# Tuning a minibinder against a cupin domain

The starting design is a helical, 69-residue minibinder set against a Cupin 2 conserved barrel domain protein from Planctomycetaceae. Every structure here is modelled, and every effect on binding is a prediction rather than a measurement.

Target: MTESTKDSPSAAMPQMISLSEIEAVACPCGWAQRAFGHDAGTSVSVHYTQITKAARTHYHREHQEIYVVLDHAAHATIELNGQSYPLTKLLAISIPPLVRHRIVGEATIINIVSPPFDPADEWFDSSDMNCDEMNADMNTADTSSALPMEIHHV

Starting binder: MRRRLSREEARRLAELLIRAYLEHQAGPQDRAPYFDSEEDAREFIRFMSDARYDLEALVDFLVEYSRRR

Backbone model:
């Protein structure tokens, strides 16, 4: 009988999950197995992430991340605010809000995200060169500027 | 969204938005032309992630979104 706490979530109860048993989902850098989302009531989410391609350099406005490196390709690096650092096994990296970052090369990490992960909290300093494809579909969807509109940034 | 979308139009837009997100080509601020506000674009991104990129779910979202006006 567990309904005595119906007024609040069960966030106080311990939770255990094997990250390797979570269904992997596509993400910009590769694949992630994500535990303790917003519904878990935890203060962080925990992600087992396979980095298979370099993402565009990005930052978060509301979230901090801690990476723990489990494995990496021989020359894999992390870029932090324009500086490049080699990855090493068990390296821990604190990435506060507003820090521009990405991993270059293949790696396996644990990513601890506080507050829990929000895919919409991802920001870039400038637009990328895929503007032609977006403009074509914008015109189809009538989000309208002059057709064809090319937004060009290098 | 400034006009109603057919399901075919919504599908093409959903496919674009999935690719833009997964290739790290556009953040919420870059998607504002497709939505009435940045907040709406962020809501779509959260829905897209929660739905695990299910294309039919995203089409339904965009069609309904386009009809709110």
């Amino acid at each position: 009988m567990t309904e005595s706490t119906k007024d609040s979530p069960s966030a106080a109860m311990p939770q255990m999950i094997s990250l390797s048993e979570i269904e992997a989902v596509a993400c910009p850098c590769g694949w992630a197995q994500r535990a303790f989302g917003h519904d878990a009531g935890t203060s962080v989410s925990v992600h087992y992430t396979q980095i298979t391609k370099a993402a565009r350099t990005h930052y978060h406005r509301e979230h901090q991340e801690i990476y723990v490196v489990l494995d990496h390709a021989a020359h894999a690096t992390i870029e932090l605010n324009g500086q490049s650092y080699p990855l090493t096994k068990l390296l821990a990296i604190s990435i506060p809000p507003l820090v521009r970052h990405r991993i270059v090369g293949e790696a396996t990490i644990i990513n601890i995200v506080s507050p829990p992960f929000d895919p919409a909290d991802e920001w870039f300093d400038s637009s990328d060169m895929n503007c032609d494809e977006m403009n074509a579909d914008m015109n189809t969807a009538d989000t309208s500027s002059a057709l064809p509109m090319e937004i060009h940034h290098v | 969204m400034r006009r109603r979308l057919s399901r075919e139009e919504a599908r093409r837009l959903a496919e674009l938005l999935i690719r833009a997100y997964l290739e790290h080509q556009a953040g919420p601020q870059d998607r504002a032309p497709y939505f009435d506000s940045e907040e709406d674009a962020r809501e779509f991104i959260r829905f897209m992630s929660d739905a695990r990129y299910d294309l039919e779910a995203l089409v339904d979202f965009l069609v309904e979104y386009s009809r709110r006006r």

The binder's first helix lies against target Ala26 to Pro28 and reaches Arg56. Its second touches target Trp123 and Met134, and its third follows the target loop around Asp118 to Ala120. Each round mutates the current lead, the best binder so far.

## The third helix and the loop beyond

Round 1. Binder Ser49 rests against target Pro119. What does S49Y mean for binding?

Prediction: Essentially unaltered binding, so the current lead stays. The tyrosine adds target Val25, Phe117 and a hydrogen bond to Arg34, but losses elsewhere may offset them.

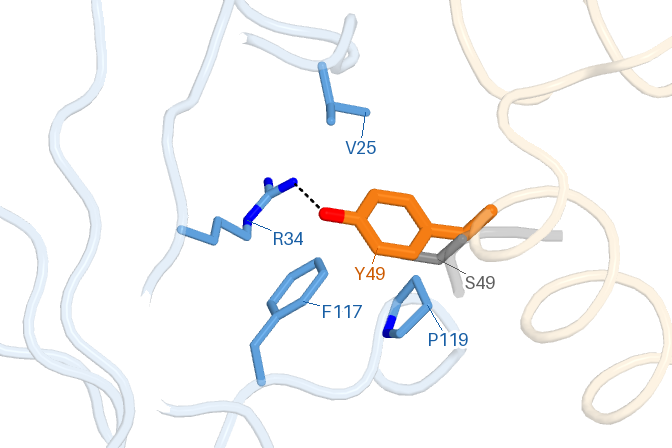
S49Y beside target Val25, Arg34, Phe117 and Pro119, with the old side chain gray, the new one orange and target residues blue. The close-ups each come from a single predicted structure, whose polar contacts are dashed; the text goes by what most predictions agree on, which may be fewer bonds.

Round 2. Binder Arg42 hydrogen-bonds to the backbone of target Ala120, while Ser49 meets target Pro119. How does R42M+S49Y affect affinity?

Prediction: Affinity increases, and both mutations carry forward. Met42 lies against target Ala120 and Trp123, and Tyr49 repeats its earlier contacts. Since S49Y alone is neutral, methionine's nonpolar packing probably makes the difference, at least alongside the tyrosine.

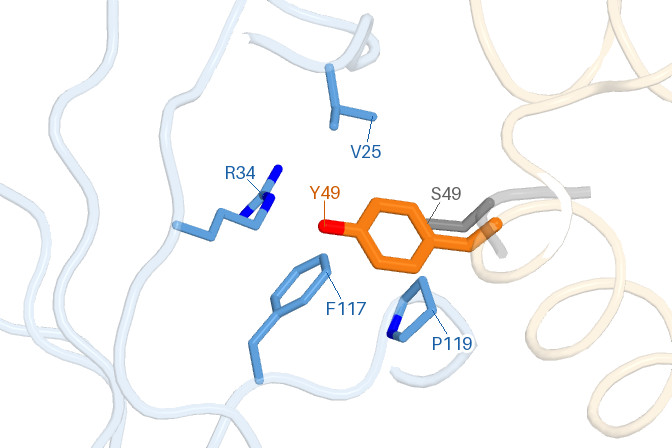
S49Y among target Val25, Arg34, Phe117 and Pro119.

Round 3. Binder Tyr53 touches target Ala26 and hydrogen-bonds to its backbone. Does Y53M help, hurt or do neither?

Prediction: Neutral, and it is not kept. Methionine finds no lasting contact, suggesting that the tyrosine's bond contributes little.

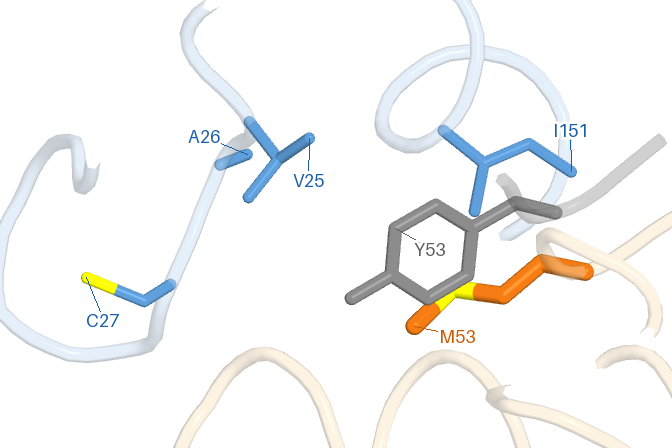
Y53M near target Val25, Ala26 and Cys27.

## Around the second helix

Round 4. Binder Gln25 hydrogen-bonds through its backbone to target Arg56; binder Arg31 has no steady target partner. Does Q25G+R31Y strengthen the hold?

Prediction: Yes, it strengthens binding, and both join the current lead. Gly25 keeps the backbone bond, Tyr31 stays off the target, and binder Asp30 gains a salt bridge to target Arg56. Glycine may let the loop settle differently, though neither mutation is tested alone.

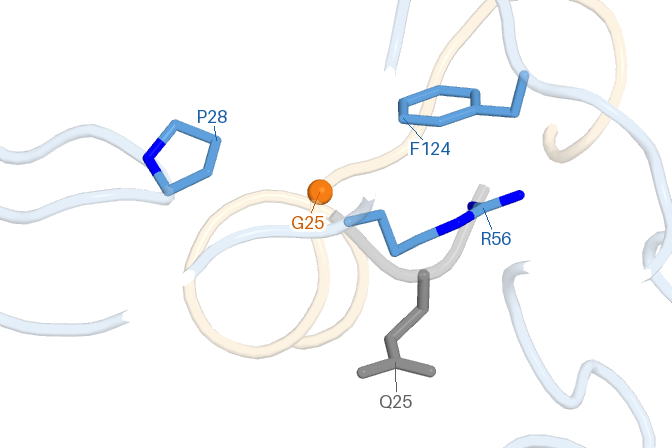
Q25G near target Pro28, Arg56 and Phe124, with the old binder overlaid on the new pose.

Round 5. Binder Gly25 and Asp30 both engage target Arg56. If we introduce G25Q+D30E, does binding go down?

Prediction: Yes, it drops, and the pair is discarded. Gln25 adds hydrogen bonds to target Arg56, His58 and Glu122, while Glu30 retains the salt bridge and reaches target Met134. These richer contacts do not explain the decline.

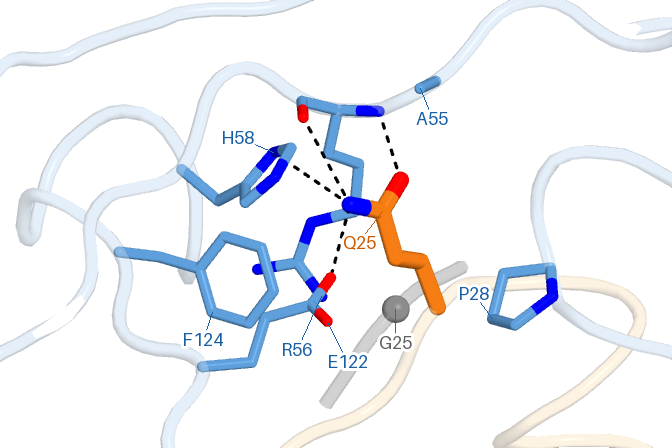
G25Q among target Arg56, His58, Glu122 and Phe124.

## Across the later helices

Round 6. Binder Tyr34 grazes target Asn135 and Pro148, and binder Arg46 forms a salt bridge with target Asp118. Does Y34R+R46F hold on any differently?

Prediction: Yes, it loses much of its hold and is dropped. The new arginine bonds to the backbone of target Met134. Phe46 touches target His38 and Asp118 but cannot balance the aspartate's charge, one plausible cost.

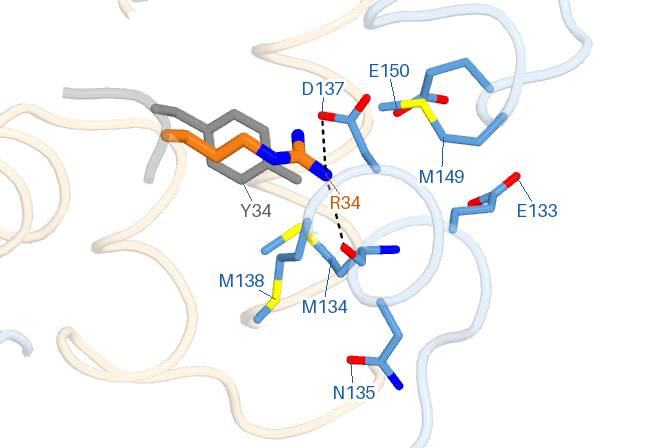
Y34R near target Met134, Asn135 and Met138.

Round 7. Binder Leu58, in the fourth helix, makes no lasting target contact. What is the consequence of L58T?

Prediction: Binding is about the same, so leucine stays. Threonine also sits outside the interface, and the first helix merely trades some contacts for others.

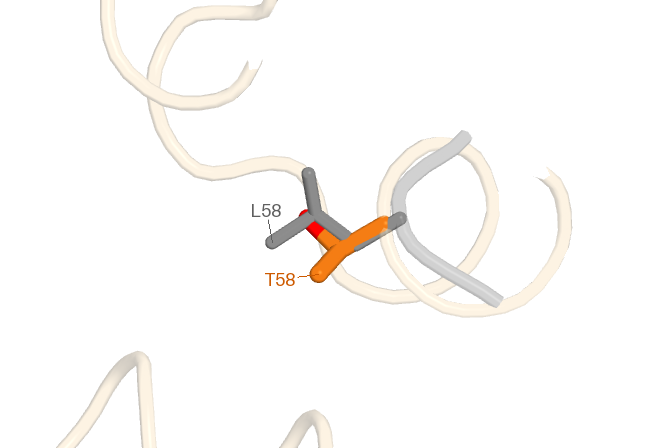
L58T, with the old binder overlaid on the new pose and no target residue close enough to draw.

Round 8. Binder Arg46 pairs with target Asp118 and leans on Ala120. What does R46Q do to affinity?

Prediction: Affinity decreases sharply, so arginine stays. Glutamine still touches both residues and hydrogen-bonds to Asp118. A neutral hydrogen bond apparently cannot replace the charge pair.

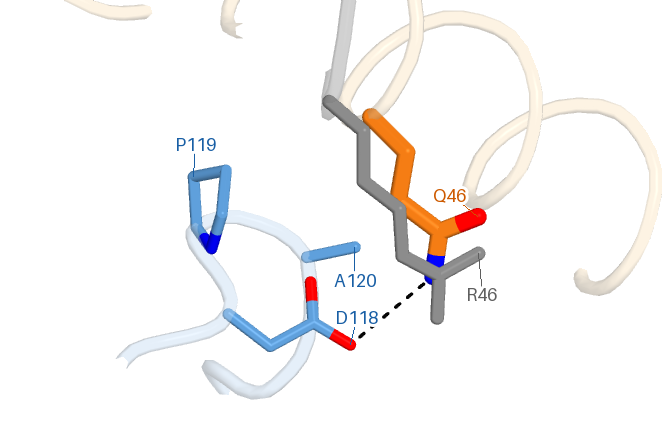
R46Q beside target Asp118, Pro119 and Ala120.

Round 9. Binder Met42 rests on target Ala120, and binder Arg52 brushes target Glu23 to Val25. Is M42R+R52N helpful, harmful or neutral?

Prediction: It hurts greatly and is set aside. Arg42 gains a salt bridge to target Asp118, and Asn52 hydrogen-bonds to target Glu23. The contacts offer no explanation, although a cost for losing methionine would agree with round 2.

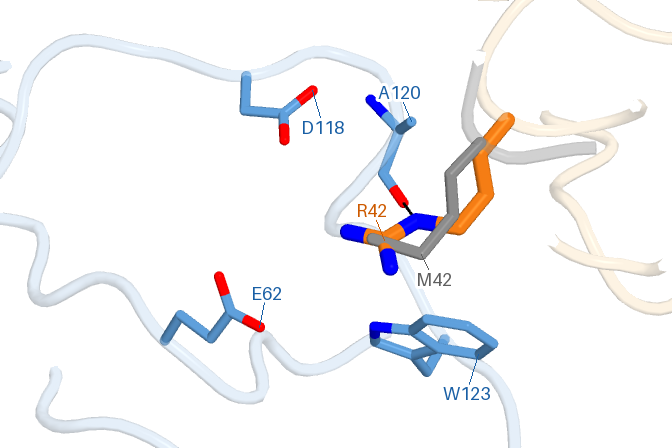
M42R near target Asp118, Ala120 and Trp123.

Round 10. In the second helix, binder Pro28 nestles against target Ala120 and Trp123, while binder Ala32 has no steady target contact. Does P28Y+A32R tighten the grip?

Prediction: No, binding gets much weaker, and neither is kept. Tyr28 meets the same partners and Arg32 finds none, but binder Glu38 loses target Trp123. The larger ring may disturb the fit, though either mutation could be responsible.

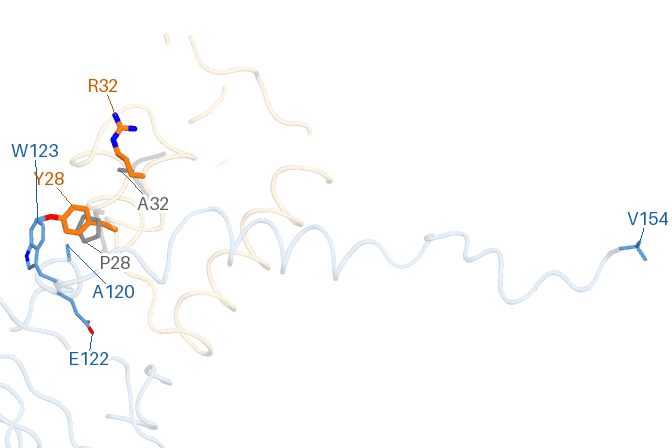
P28Y+A32R near target Ala120, Glu122 and Trp123.

Round 11. Binder Gly25 bonds to target Arg56, and Met42 touches target Ala120. With G25Q+M42R, does binding fall?

Prediction: Yes, it falls, leaving the current lead in place. Gln25 again bonds to target His58 and Glu122, and Arg42 pairs with target Asp118. Burying polar groups means shedding water, which may cost more than these bonds return.

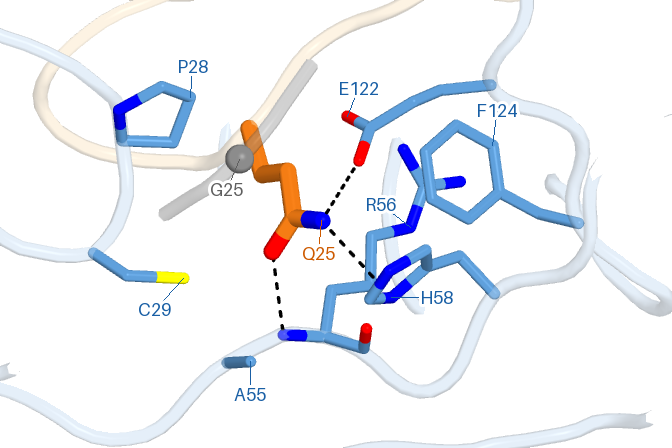
G25Q beside target Pro28, Arg56, His58 and Glu122.

## The first helix and the surrounding interface

Round 12. Binder His24 now lies against target Met129 and Met134. Does H24W change the hold?

Prediction: Yes, it loosens, so histidine stays. Tryptophan only skims target Arg56 and Cys131, while binder Tyr21 and Leu22 lose contacts. Its bulk probably unsettles the end of the helix.

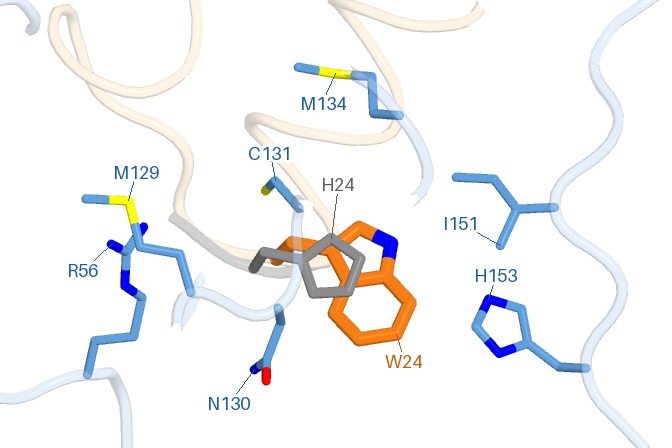
H24W near target Arg56, Met129, Cys131 and Met134.

Round 13. Binder Tyr21 meets target Pro28, and binder Ile45, in the third helix, covers target Pro119 and Ala120. What follows from Y21W+I45W?

Prediction: Greatly reduced binding, and the pair is dropped. No reliable bound arrangement emerges. Two large rings may overcrowd the interface, but their effects cannot be separated.

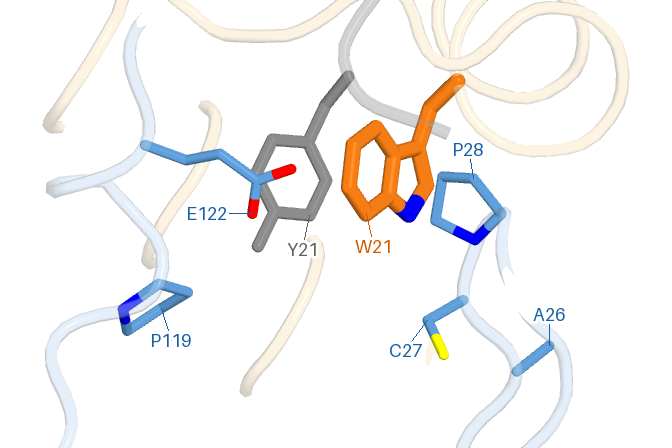
Y21W near target Cys27, Pro28 and Pro119.

Round 14. Binder Tyr53 now touches target Val25 as well as bonding to Ala26. How does Y53M affect affinity in this setting?

Prediction: No discernible effect, and tyrosine remains. Methionine touches target Ala26 without the hydrogen bond, which again looks dispensable.

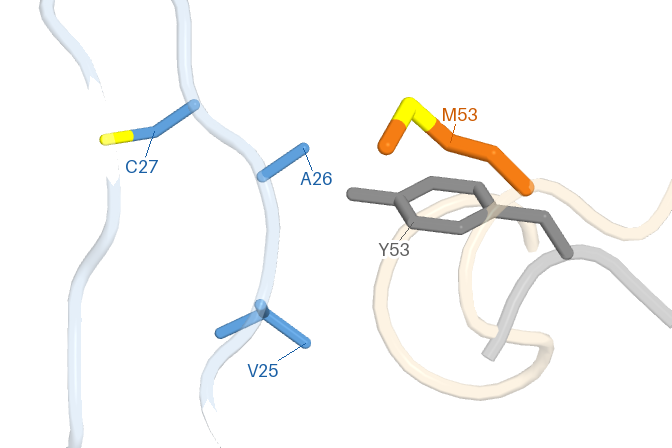
Y53M beside target Val25, Ala26 and Cys27.

Round 15. Neither Arg19 in the binder's first helix nor Tyr31 in its second steadily touches the target. How does R19M+Y31H rate?

Prediction: It hurts binding badly and is discarded. Met19 reaches target His152, His31 stays unengaged, and binder Tyr53 loses target Val25. These small changes do not account for so large a loss.

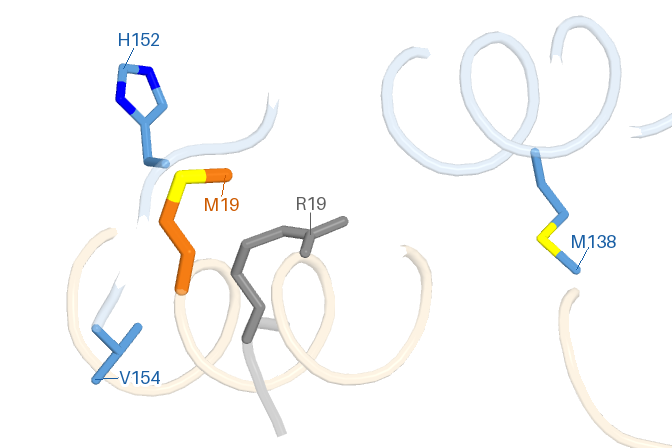
R19M near target Met138, His152 and Val154.

Round 16. Binder His24 contacts target Met129 and Met134, while Arg52 skims target Glu23 to Val25. Does H24E+R52G strengthen binding?

Prediction: No, it gets far weaker, and neither is kept. The binder cannot be placed with confidence. Glutamate may suit the methionines poorly, or glycine may remove a useful charge near target Glu23.

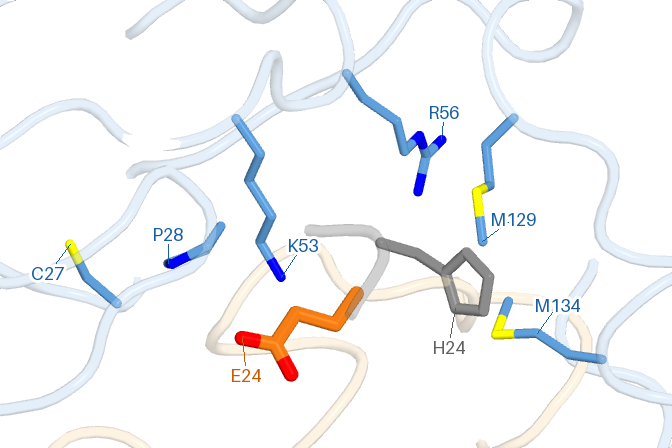
H24E near target Arg56, Met129 and Met134, with the variant overlaid on the earlier design's pose.

Round 17. Binder Asp30, in the second helix, forms a salt bridge with target Arg56. If we introduce D30M, does binding go down?

Prediction: No, it goes up, and this becomes the current lead. Met30 lies against target Arg56, Phe124 and Met129. A flexible, nonpolar side chain probably suits that ring and methionine better than a carboxylate does.

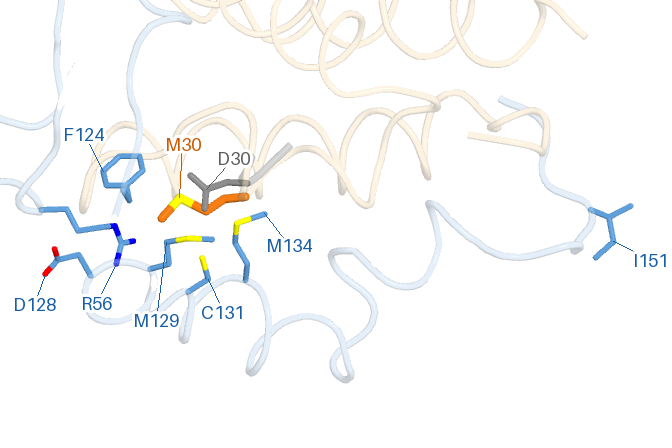
D30M among target Arg56, Phe124 and Met129.

Round 18. In the first helix, binder Arg7 has no steady target partner, and Leu16 touches target Met134 and Met138. Does R7N+L16M hold on any differently?

Prediction: Not really, so the current lead stands. Asn7 remains unengaged and Met16 moves to target Asp137, suggesting some tolerance at this edge.

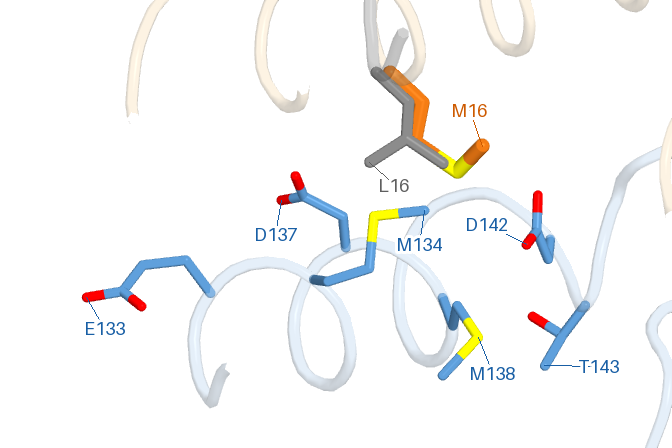
L16M near target Met134, Asp137 and Met138.

## The whole interface

The best design comes from round 17. It carries Q25G+D30M+R31Y+R42M+S49Y and is predicted to bind far better than the start, with a confidently modelled interface.

Final binder: MRRRLSREEARRLAELLIRAYLEHGAGPQMYAPYFDSEEDAMEFIRFMYDARYDLEALVDFLVEYSRRR

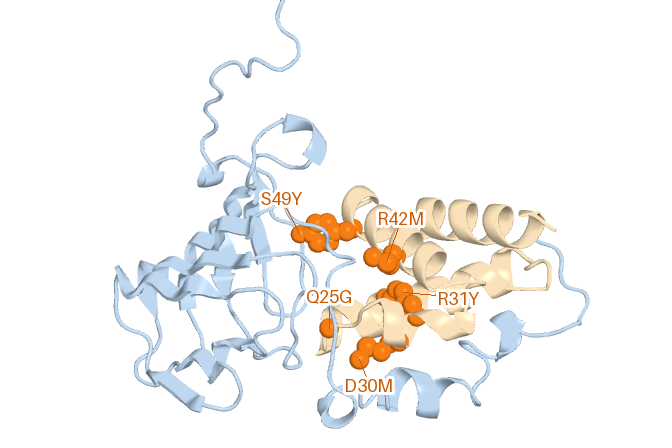
The final complex, with the target pale blue, the binder pale orange and side chains that differ from the start as orange spheres.

The predictions favor arginine at binder position 46, opposite target Asp118, and nonpolar packing nearby: binder Met42 and Ile45 on target Ala120, and binder Pro28 against target Trp123. They also favor methionine over aspartate at position 30, beside target Phe124 and Met129. Glycine seems to suit position 25, though it is only tested in pairs. Binder Tyr49 spreads across several target residues without a predicted gain on its own, and positions 16, 53 and 58 tolerate the substitutions tried.

The predictions argue against removing the charge at binder position 46 or placing tryptophan at 24. Less certainly, because the mutations come paired, they discourage replacing Arg52 or putting larger aromatic side chains at 21, 28 and 45. Extra polar bonds alone do not reliably improve predicted binding to this target.